# Tuning a minibinder against a DinB family protein

The target is a DinB family protein from a Calditrichota bacterium, possibly a single domain of it.

Target sequence: MSQIQEKQSVKSVKHPHLQRLLTENKMVAEASATLVSQFSPAQLNWKPDAKIWSMLENFDHLNIIMGMYFPAMEKHLNMLKSRDLKSTDAFKPTWFGKMFVGIVLPESTRKMKTVGVFVPQQGTKDPEEVMQQFEKNIAQLDQMIFESDGYALNYKKFASPASALVRLTLGEALWLQVAHNHRHLLQAKRLQELSDFPKV

Starting minibinder, 85 residues: QKKTAKELLKELMKAMSNGESPEKAMRLLKELEEALEEEGDDEENEMIYMAAAFLALAATFGDGGGDDYIDFSNMTVEELIKLFQ

Predicted complex (target, then binder):
């Protein structure tokens, strides 16, 4: 028992930036699973009005974004690995990177509409389908954080898949995804605090 | 005749504020990227680039619903950049 749990919990990284991201990503995964386990499908799909996302719509949005970004992030990580671009340099977000992540941080008060293909599809969702995909995506993010350890987190930017105007280093892209997932976890959690949130 | 980066940015800000089609917003972002590549690297175009990059980020990582949405339709480029500083 203890040897198995130690192996499962020992997935760790040396780089301080990646340590923080790994810890936060694991907390988000556990808190998301706990949140969803507490409620019925009707509660998970409840919307206070047509313009506010349900709990499941928040996670579906995260699945859409991770699915879009992961291929570009993995391509960049694979480039670092194939060229043996190793580094122990501290993570140094660029000015644009700090500003981009700052918008999505869980404590940010800035609210902006998501547009286009990034809006979750409207309608009742299957909790199992959404959360299985989320667990798969967040585990994939966990694996990318782990595999990035020892590689050049600050080396070159790659274009985001939504727009070449948004360019990110690997360290920034990993941070953005973790922060964004945390933000929407908190957004989903706040729905249960609304006075009209259904009890069943 | 091609629209300038500044004109495209204003169209994008209006489209995002009016809730116009997602396809239009994405097309405007692409055209804006191309215009910025063709135009020079002056101070105004650096500001336009910054504003456009923030709008692209908002389109991707924005929130759903709520009362406190930012209305871009009457905002200057400088006001938009100030929101992200």
């Amino acid at each position: 028992m203890s040897q198995i749990q130690e192996k499962q919990s020992v997935k760790s990284v040396k780089h301080p930036h990646l340590q923080r991201l790994l810890t936060e990503n694991k907390m988000v995964a556990e808190a998301s699973a706990t949140l969803v386990s507490q409620f019925s499908p009707a509660q998970l799909n409840w919307k206070p009005d047509a313009k506010i996302w349900s709990m499941l719509e928040n996670f579906d949005h995260l699945n859409i974004i991770m699915g879009m970004y992961f291929p570009a992030m993995e391509k960049h990580l694979n480039m670092l690995k194939s060229r043996d671009l190793k580094s122990t340099d501290a993570f140094k977000p660029t000015w644009f990177g700090k500003m981009f992540v700052g918008i999505v941080l869980p404590e940010s008060t800035r609210k902006m509409k998501t547009v286009g293909v990034f809006v979750p599809q409207q309608g009742t969702k299957d909790p199992e389908e959404v959360m299985q995909q989320f667990e798969k995506n967040i585990a994939q993010l966990d694996q990318m954080i782990f595999e990035s350890d020892g590689y050049a987190l600050n080396y070159k930017k790659f274009a985001s898949p939504a727009s070449a105007l948004v360019r990110l280093t690997l360290g920034e892209a990993l941070w953005l995804q973790v922060a964004h997932n945390h933000r929407h976890l908190l957004q989903a959690k706040r729905l249960q605090e609304l006075s009209d949130f259904p009890k069943v | 005749q091609k629209k300038t980066a500044k004109e495209l940015l204003k169209e994008l800000m209006k489209a995002m504020s009016n809730g116009e089609s997602p396809e239009k917003a994405m097309r405007l972002l692409k055209e804006l990227e191309e215009a910025l590549e063709e135009e020079g690297d002056d101070e105004e175009n650096e500001m336009i680039y910054m504003a456009a990059a923030f709008l692209a980020l908002a389109a991707t990582f924005g929130d759903g619903g709520g009362d406190d949405y930012i209305d871009f339709s009457n905002m200057t480029v400088e006001e938009l950049i100030k929101l992200f500083q």

The site combines a hydrophobic patch, including target Trp95, Phe96, Phe100, Ile103 and Leu165, with a target loop running from Arg110 to Phe118. Target His180, Arg183 and Gln187 form a more polar area. The binder lays its third helix across the patch, while the loop that follows runs beside the target's loop. Helices 2 and 4 add further contacts.

Nothing here has been measured: all structures and outcomes are computed predictions. Each variant makes one or more changes to the incumbent, the best design so far, and is compared with it.

## D63L

Binder Asp63, in the loop after helix 3, forms a salt bridge with target Arg183 and a hydrogen bond with Gln187. Its backbone pairs with target Met112 and Thr114. Leucine at this position is predicted to weaken binding, so the starting design remains the incumbent.

Leu63 finds nonpolar contact with target Ile103, Val104 and Arg183, but the salt bridge and hydrogen bonds disappear. The new packing probably cannot repay that loss.

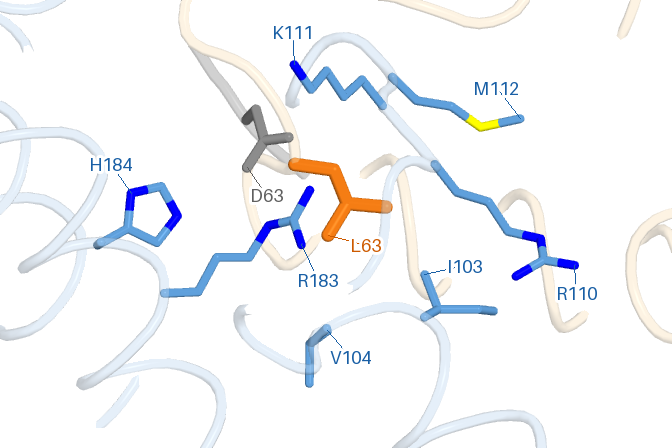
D63L near target Ile103, Val104 and Arg183, with the old side chain in gray, the new one in orange and target residues in blue. Throughout, dashed lines are the polar contacts of just the one model drawn; the text goes by what most predictions agree on, which may be fewer bonds.

## F54W/D63N

Binder Phe54, on helix 3, rests against target Met99, Phe100 and Ile103. This variant enlarges it to tryptophan and turns Asp63, the partner of target Arg183, into a neutral amide. The pair is disfavored by the calculation and dropped.

Trp54 touches target Ile103 and Met112 but leaves Met99 and Phe100, while Asn63 only grazes its neighbors. Binder Ala59 and Ile70 also lose backbone hydrogen bonds to the target loop. Either change could be responsible.

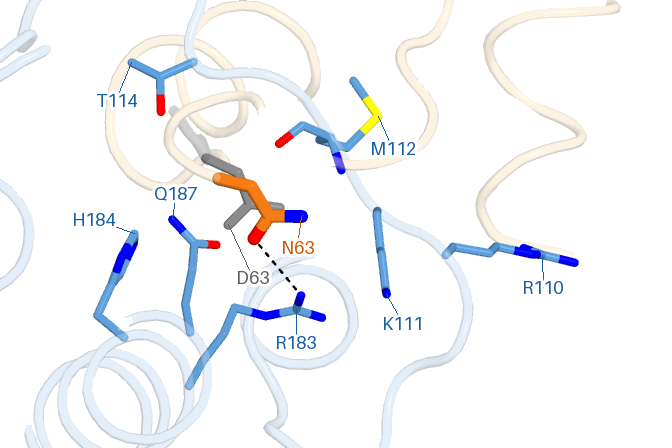
The D63N change of F54W/D63N, with target Met112, Thr114, Arg183 and Gln187.

## M50L

Met50, on binder helix 3, lies against target Trp95 and Phe96. With leucine in its place, predicted binding is essentially unchanged, and the incumbent stands.

Leu50 keeps Phe96 and gives up Trp95, while binder Ala53 picks up contact with Phe96. This spot seems to accept either hydrophobic side chain.

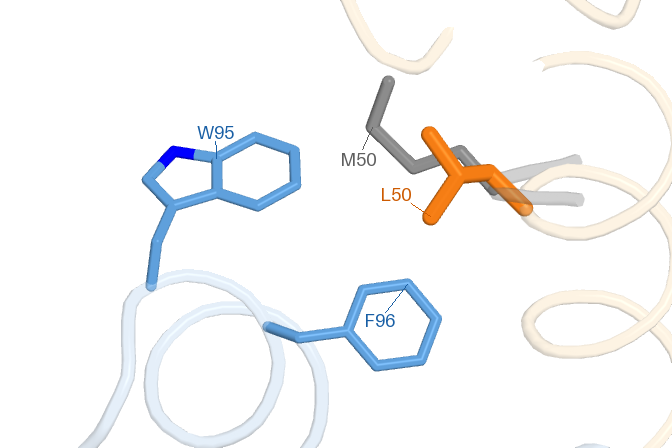
M50L beside target Trp95 and Phe96.

## A59K

Binder Ala59, late in helix 3, makes a backbone hydrogen bond with target Val115. The lysine variant is predicted to bind more weakly and is set aside.

Lys59 lies against target Val115 and Phe118, and the hydrogen bond is gone. A long, charged side chain among these nonpolar residues may push the two backbones out of alignment.

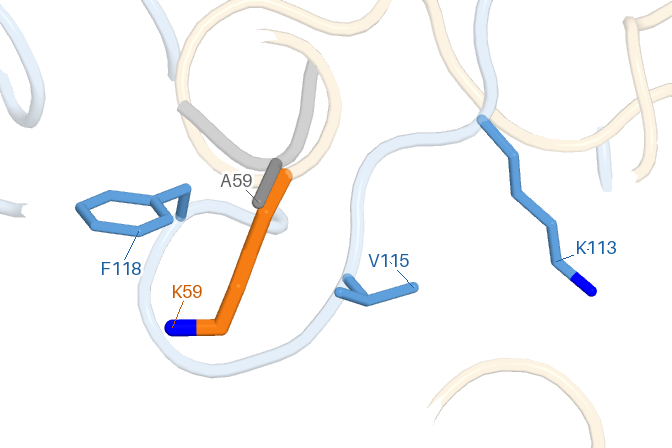
A59K with target Lys113, Val115 and Phe118.

## D63N

Here binder Asp63, which engages target Arg183 and Gln187, becomes asparagine with no accompanying change. The result is a predicted loss, and aspartate stays.

Asn63 has nearly the same shape and still hydrogen bonds to target Met112, Thr114, Arg183 and Gln187, but it cannot form a salt bridge. That points to the negative charge as the valuable feature. It could also account for the F54W/D63N result, leaving the effect of Trp54 unknown.

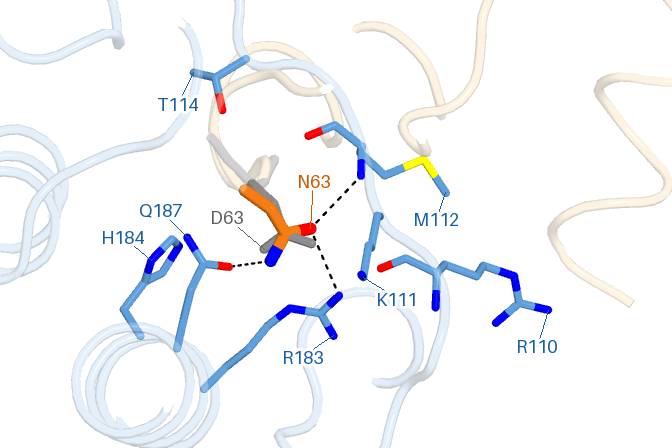
D63N alone, with target Met112, Thr114, Arg183 and Gln187.

## L57V/I70P

Leu57, on binder helix 3, sits among target Phe100, Ile103 and Val166. Binder Ile70, in the loop, touches target Met112 and pairs its backbone with Lys111. Together, valine and proline are predicted to strengthen binding, and this variant becomes the incumbent.

The smaller Val57 retains the same partners. Pro70, which has no backbone NH to donate, merely brushes Lys111. Elsewhere, binder Phe54 reaches target Trp95, binder Asp67 forms a salt bridge with target Lys51, and the backbone of binder Phe84 hydrogen bonds to target Arg110. Proline may stiffen the loop, or valine may let the helix settle, but neither can be credited alone.

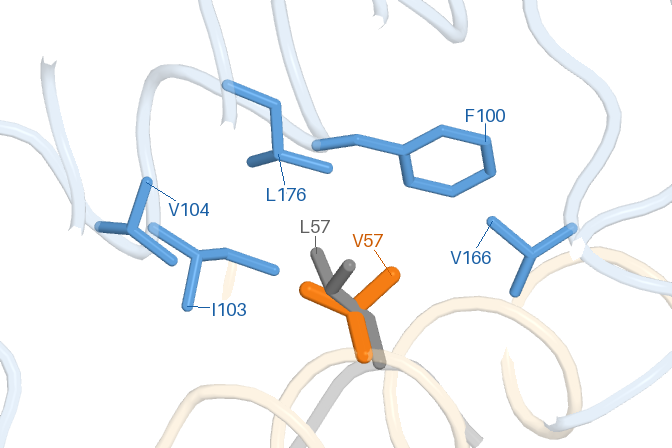
The L57V change of L57V/I70P, with target Phe100, Ile103 and Val166.

## M26Q/A53V

Binder Met26, on helix 2, touches target Phe118 and Ala162, while Ala53, on helix 3, fits against target Phe100 and Leu165. Changing both brings a large predicted loss, and neither change is kept.

Gln26 makes no lasting contact with the target. Val53 keeps alanine's partners, but neighboring binder Phe54 loses target Trp95 and Met99. The polar glutamine may suit its nonpolar surroundings poorly, the branched valine may crowd the helix, or both.

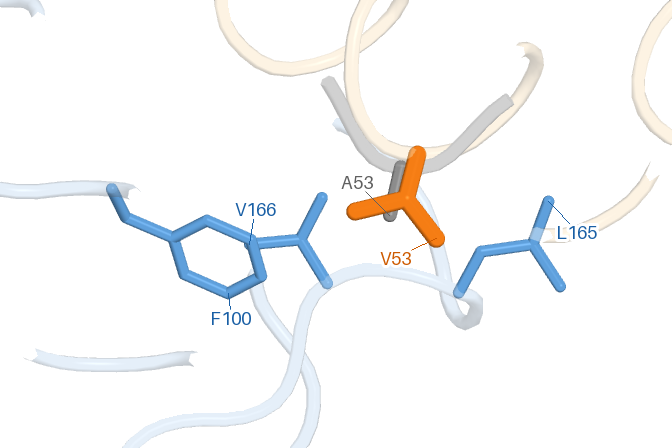
The A53V change of M26Q/A53V, with target Phe100, Leu165 and Val166.

## D63Y

In the incumbent, binder Asp63 still bridges to target Arg183 and hydrogen bonds to Gln187. Tyrosine is strongly disfavored by the calculation and is discarded.

Tyr63 leans on target Lys111 and Gln187 and keeps its backbone bond to Met112, but loses the links to Arg183 and Thr114. The salt bridge from binder Asp67 to target Lys51 also goes. Like leucine and asparagine, tyrosine lacks the charge, and its bulk probably disturbs the loop further.

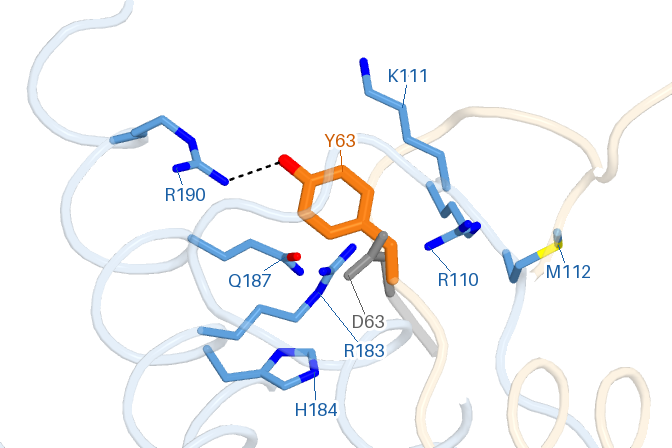
D63Y with target Lys111, Met112, Arg183 and Gln187.

## F72M

Binder Phe72, farther along the loop, only skims target Met112 in the incumbent. Methionine makes no appreciable difference to predicted binding, so phenylalanine remains.

Met72 has no persistent target partner. Nearby contacts shuffle: binder Asp68 gains a salt bridge with target Lys113 as Asp67 loses its own with target Lys51. Position 72 appears peripheral.

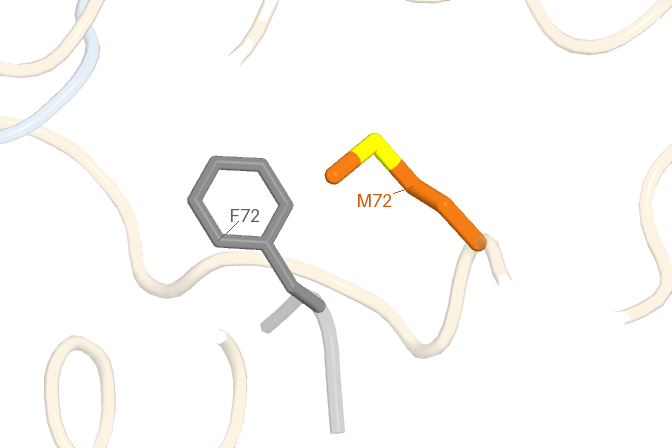
F72M, with the old binder laid onto the new pose and no target residue close enough to be drawn.

## P22G

Pro22, on binder helix 2, touches target Gly116 and Val117. With glycine here, predicted binding is improved, and the change joins L57V/I70P in the incumbent.

Gly22 makes only glancing contact with target Val115 and Gly116, while binder Pro70 gains contact with target Met112. The contacts do not readily explain the result, though removing a rigid ring might ease the fit against the target loop.

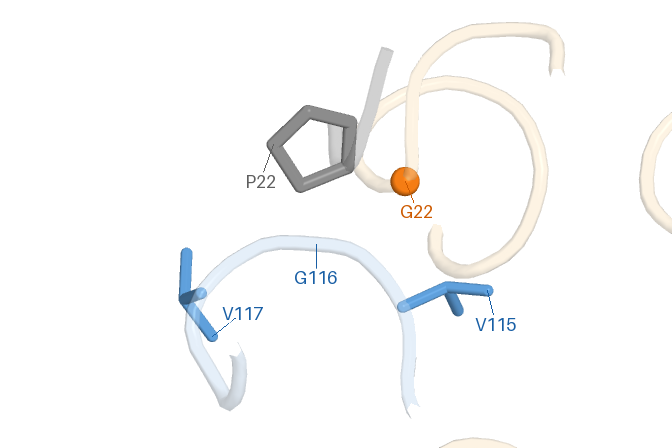
P22G beside target Val115, Gly116 and Val117.

## F61A/Y69F

Binder Phe61, at the end of helix 3, occupies a pocket lined by target Ile65, Tyr69, Val104, Leu176 and His180. The binder's own Tyr69, in the loop, lies against target Met112 and Lys113. The double change is predicted to weaken binding severely and is not adopted.

The calculation cannot place this variant reliably, so its contacts cannot be interpreted. Emptying the pocket is a likelier cause than removing a tyrosine hydroxyl, but the changes were not tested separately.

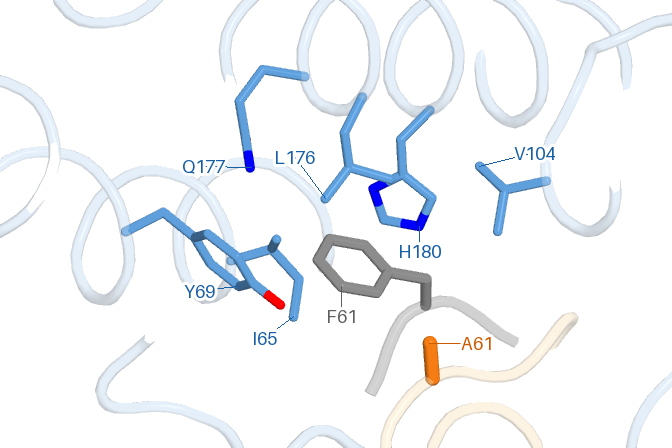
The F61A change of F61A/Y69F, with target Ile65, Tyr69, Val104, Leu176 and His180.

## F54L

Binder Phe54 now spans target Trp95, Met99, Phe100 and Ile103. Leucine leaves predicted binding about where it was, and the incumbent is retained.

Leu54 reaches only Met99 and Phe100, while binder Glu33 gains hydrogen bonds to target Ser163 and Ala164. These shifts may offset each other, and an aromatic ring seems optional here.

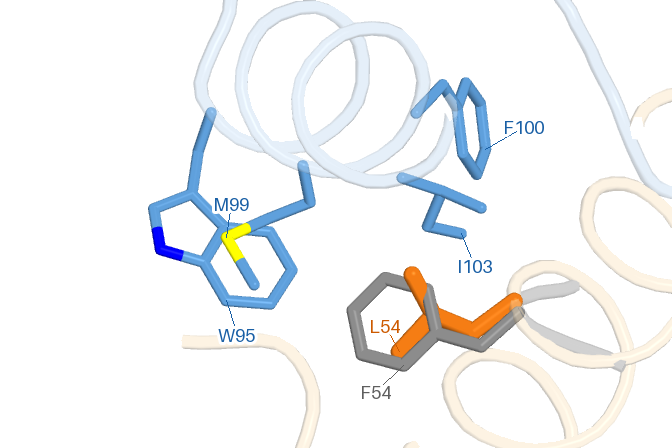
F54L with target Trp95, Met99, Phe100 and Ile103.

## A58W/Q85V

Ala58, on binder helix 3, touches target Met112, and the backbone of the binder's terminal Gln85 hydrogen bonds to target Arg110. Tryptophan and valine together give neither a clear predicted gain nor a loss, and are not carried forward.

Trp58 contacts target Met112 and Lys113, and Val85 moves to target Trp95. However, binder Pro70 and Leu83 lose Met112, and Phe54 loses target Ile103. The new contacts seem to replace existing ones.

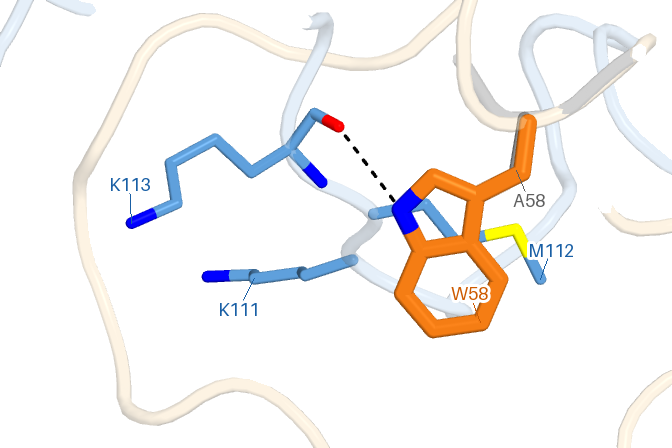
The A58W change of A58W/Q85V, with target Lys111, Met112 and Lys113.

## L83Y

Binder Leu83, on helix 4, rests against target Met112. The tyrosine variant is predicted to bind more tightly and takes over as the incumbent.

Tyr83 lies along target Arg110, hydrogen bonds to it through its backbone, and uses its hydroxyl to reach the backbone of target Lys111. Binder Pro70 and Phe84 lose contact with target Met112. A ring with a polar tip plausibly suits this loop, which offers both long side chains and available backbone groups.

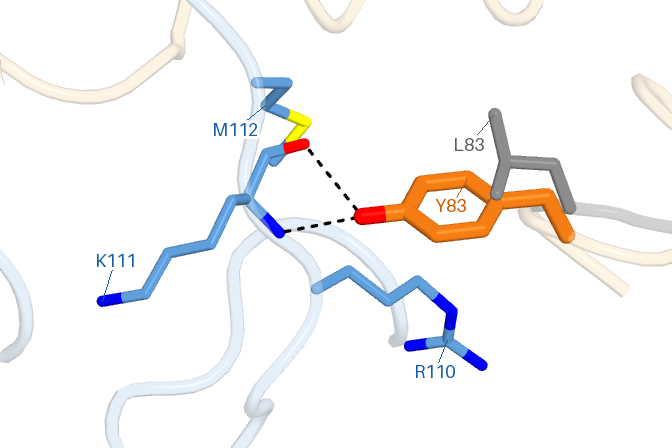
L83Y with target Arg110, Lys111 and Met112.

## F84E

Binder Phe84, also on helix 4, touches target Ile103 and makes a backbone hydrogen bond to Arg110. With glutamate, predicted binding is sharply reduced, so phenylalanine stays.

Glu84 keeps that hydrogen bond but forms no salt bridge with Arg110, and it trades target Ile103 for Met99. Binder Phe54 loses target Trp95, Met99 and Phe100. An unpaired charge beside the hydrophobic patch probably upsets the surrounding packing.

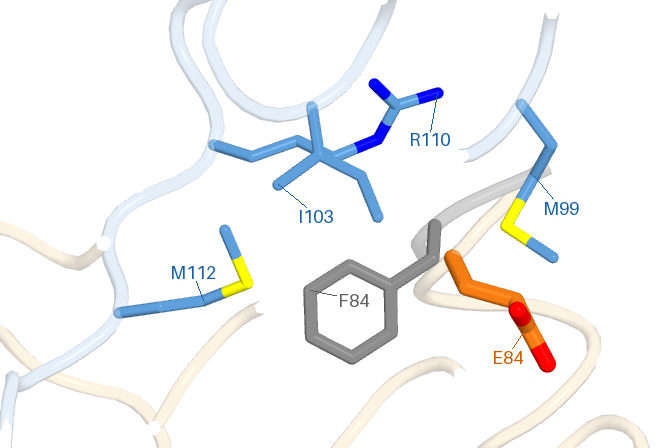
F84E with target Met99, Ile103, Arg110 and Met112.

## The resulting design

The best design is P22G/L57V/I70P/L83Y. It is predicted to bind far more tightly than the start, and its interface is modelled with confidence.

Final sequence: QKKTAKELLKELMKAMSNGESGEKAMRLLKELEEALEEEGDDEENEMIYMAAAFLAVAATFGDGGGDDYPDFSNMTVEELIKYFQ

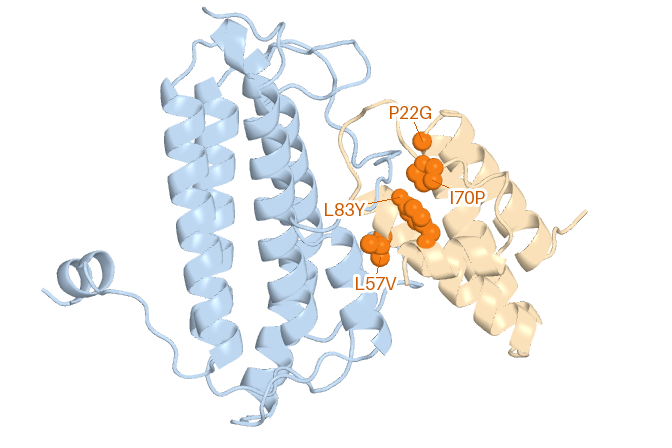
The final complex, with the target in pale blue, the binder in pale orange and the side chains that differ from the start as orange spheres.

## What this target wants from a binder

The predictions favor a hydrophobic face on binder helix 3, covering the target patch from Trp95 to Ile103 together with Leu165. Binder positions 50 and 54 tolerate leucine, and valine fits at 57. The calculations support keeping Phe61 in its pocket, Ala53 small and Met26 nonpolar, although that evidence comes from paired changes.

At the polar area, they favor aspartate at binder position 63, facing target Arg183. Along the target loop, they favor preserved backbone pairing, alanine at binder position 59, glycine at 22, and proline at 70 in combination with Val57. On helix 4, tyrosine at 83 is preferred beside target Arg110 and Lys111, with phenylalanine at 84 against target Ile103.

The predictions argue against neutralizing binder position 63 or placing charged side chains at 59 or 84. Extra nonpolar contact shows no predicted benefit when it displaces contacts the binder already has.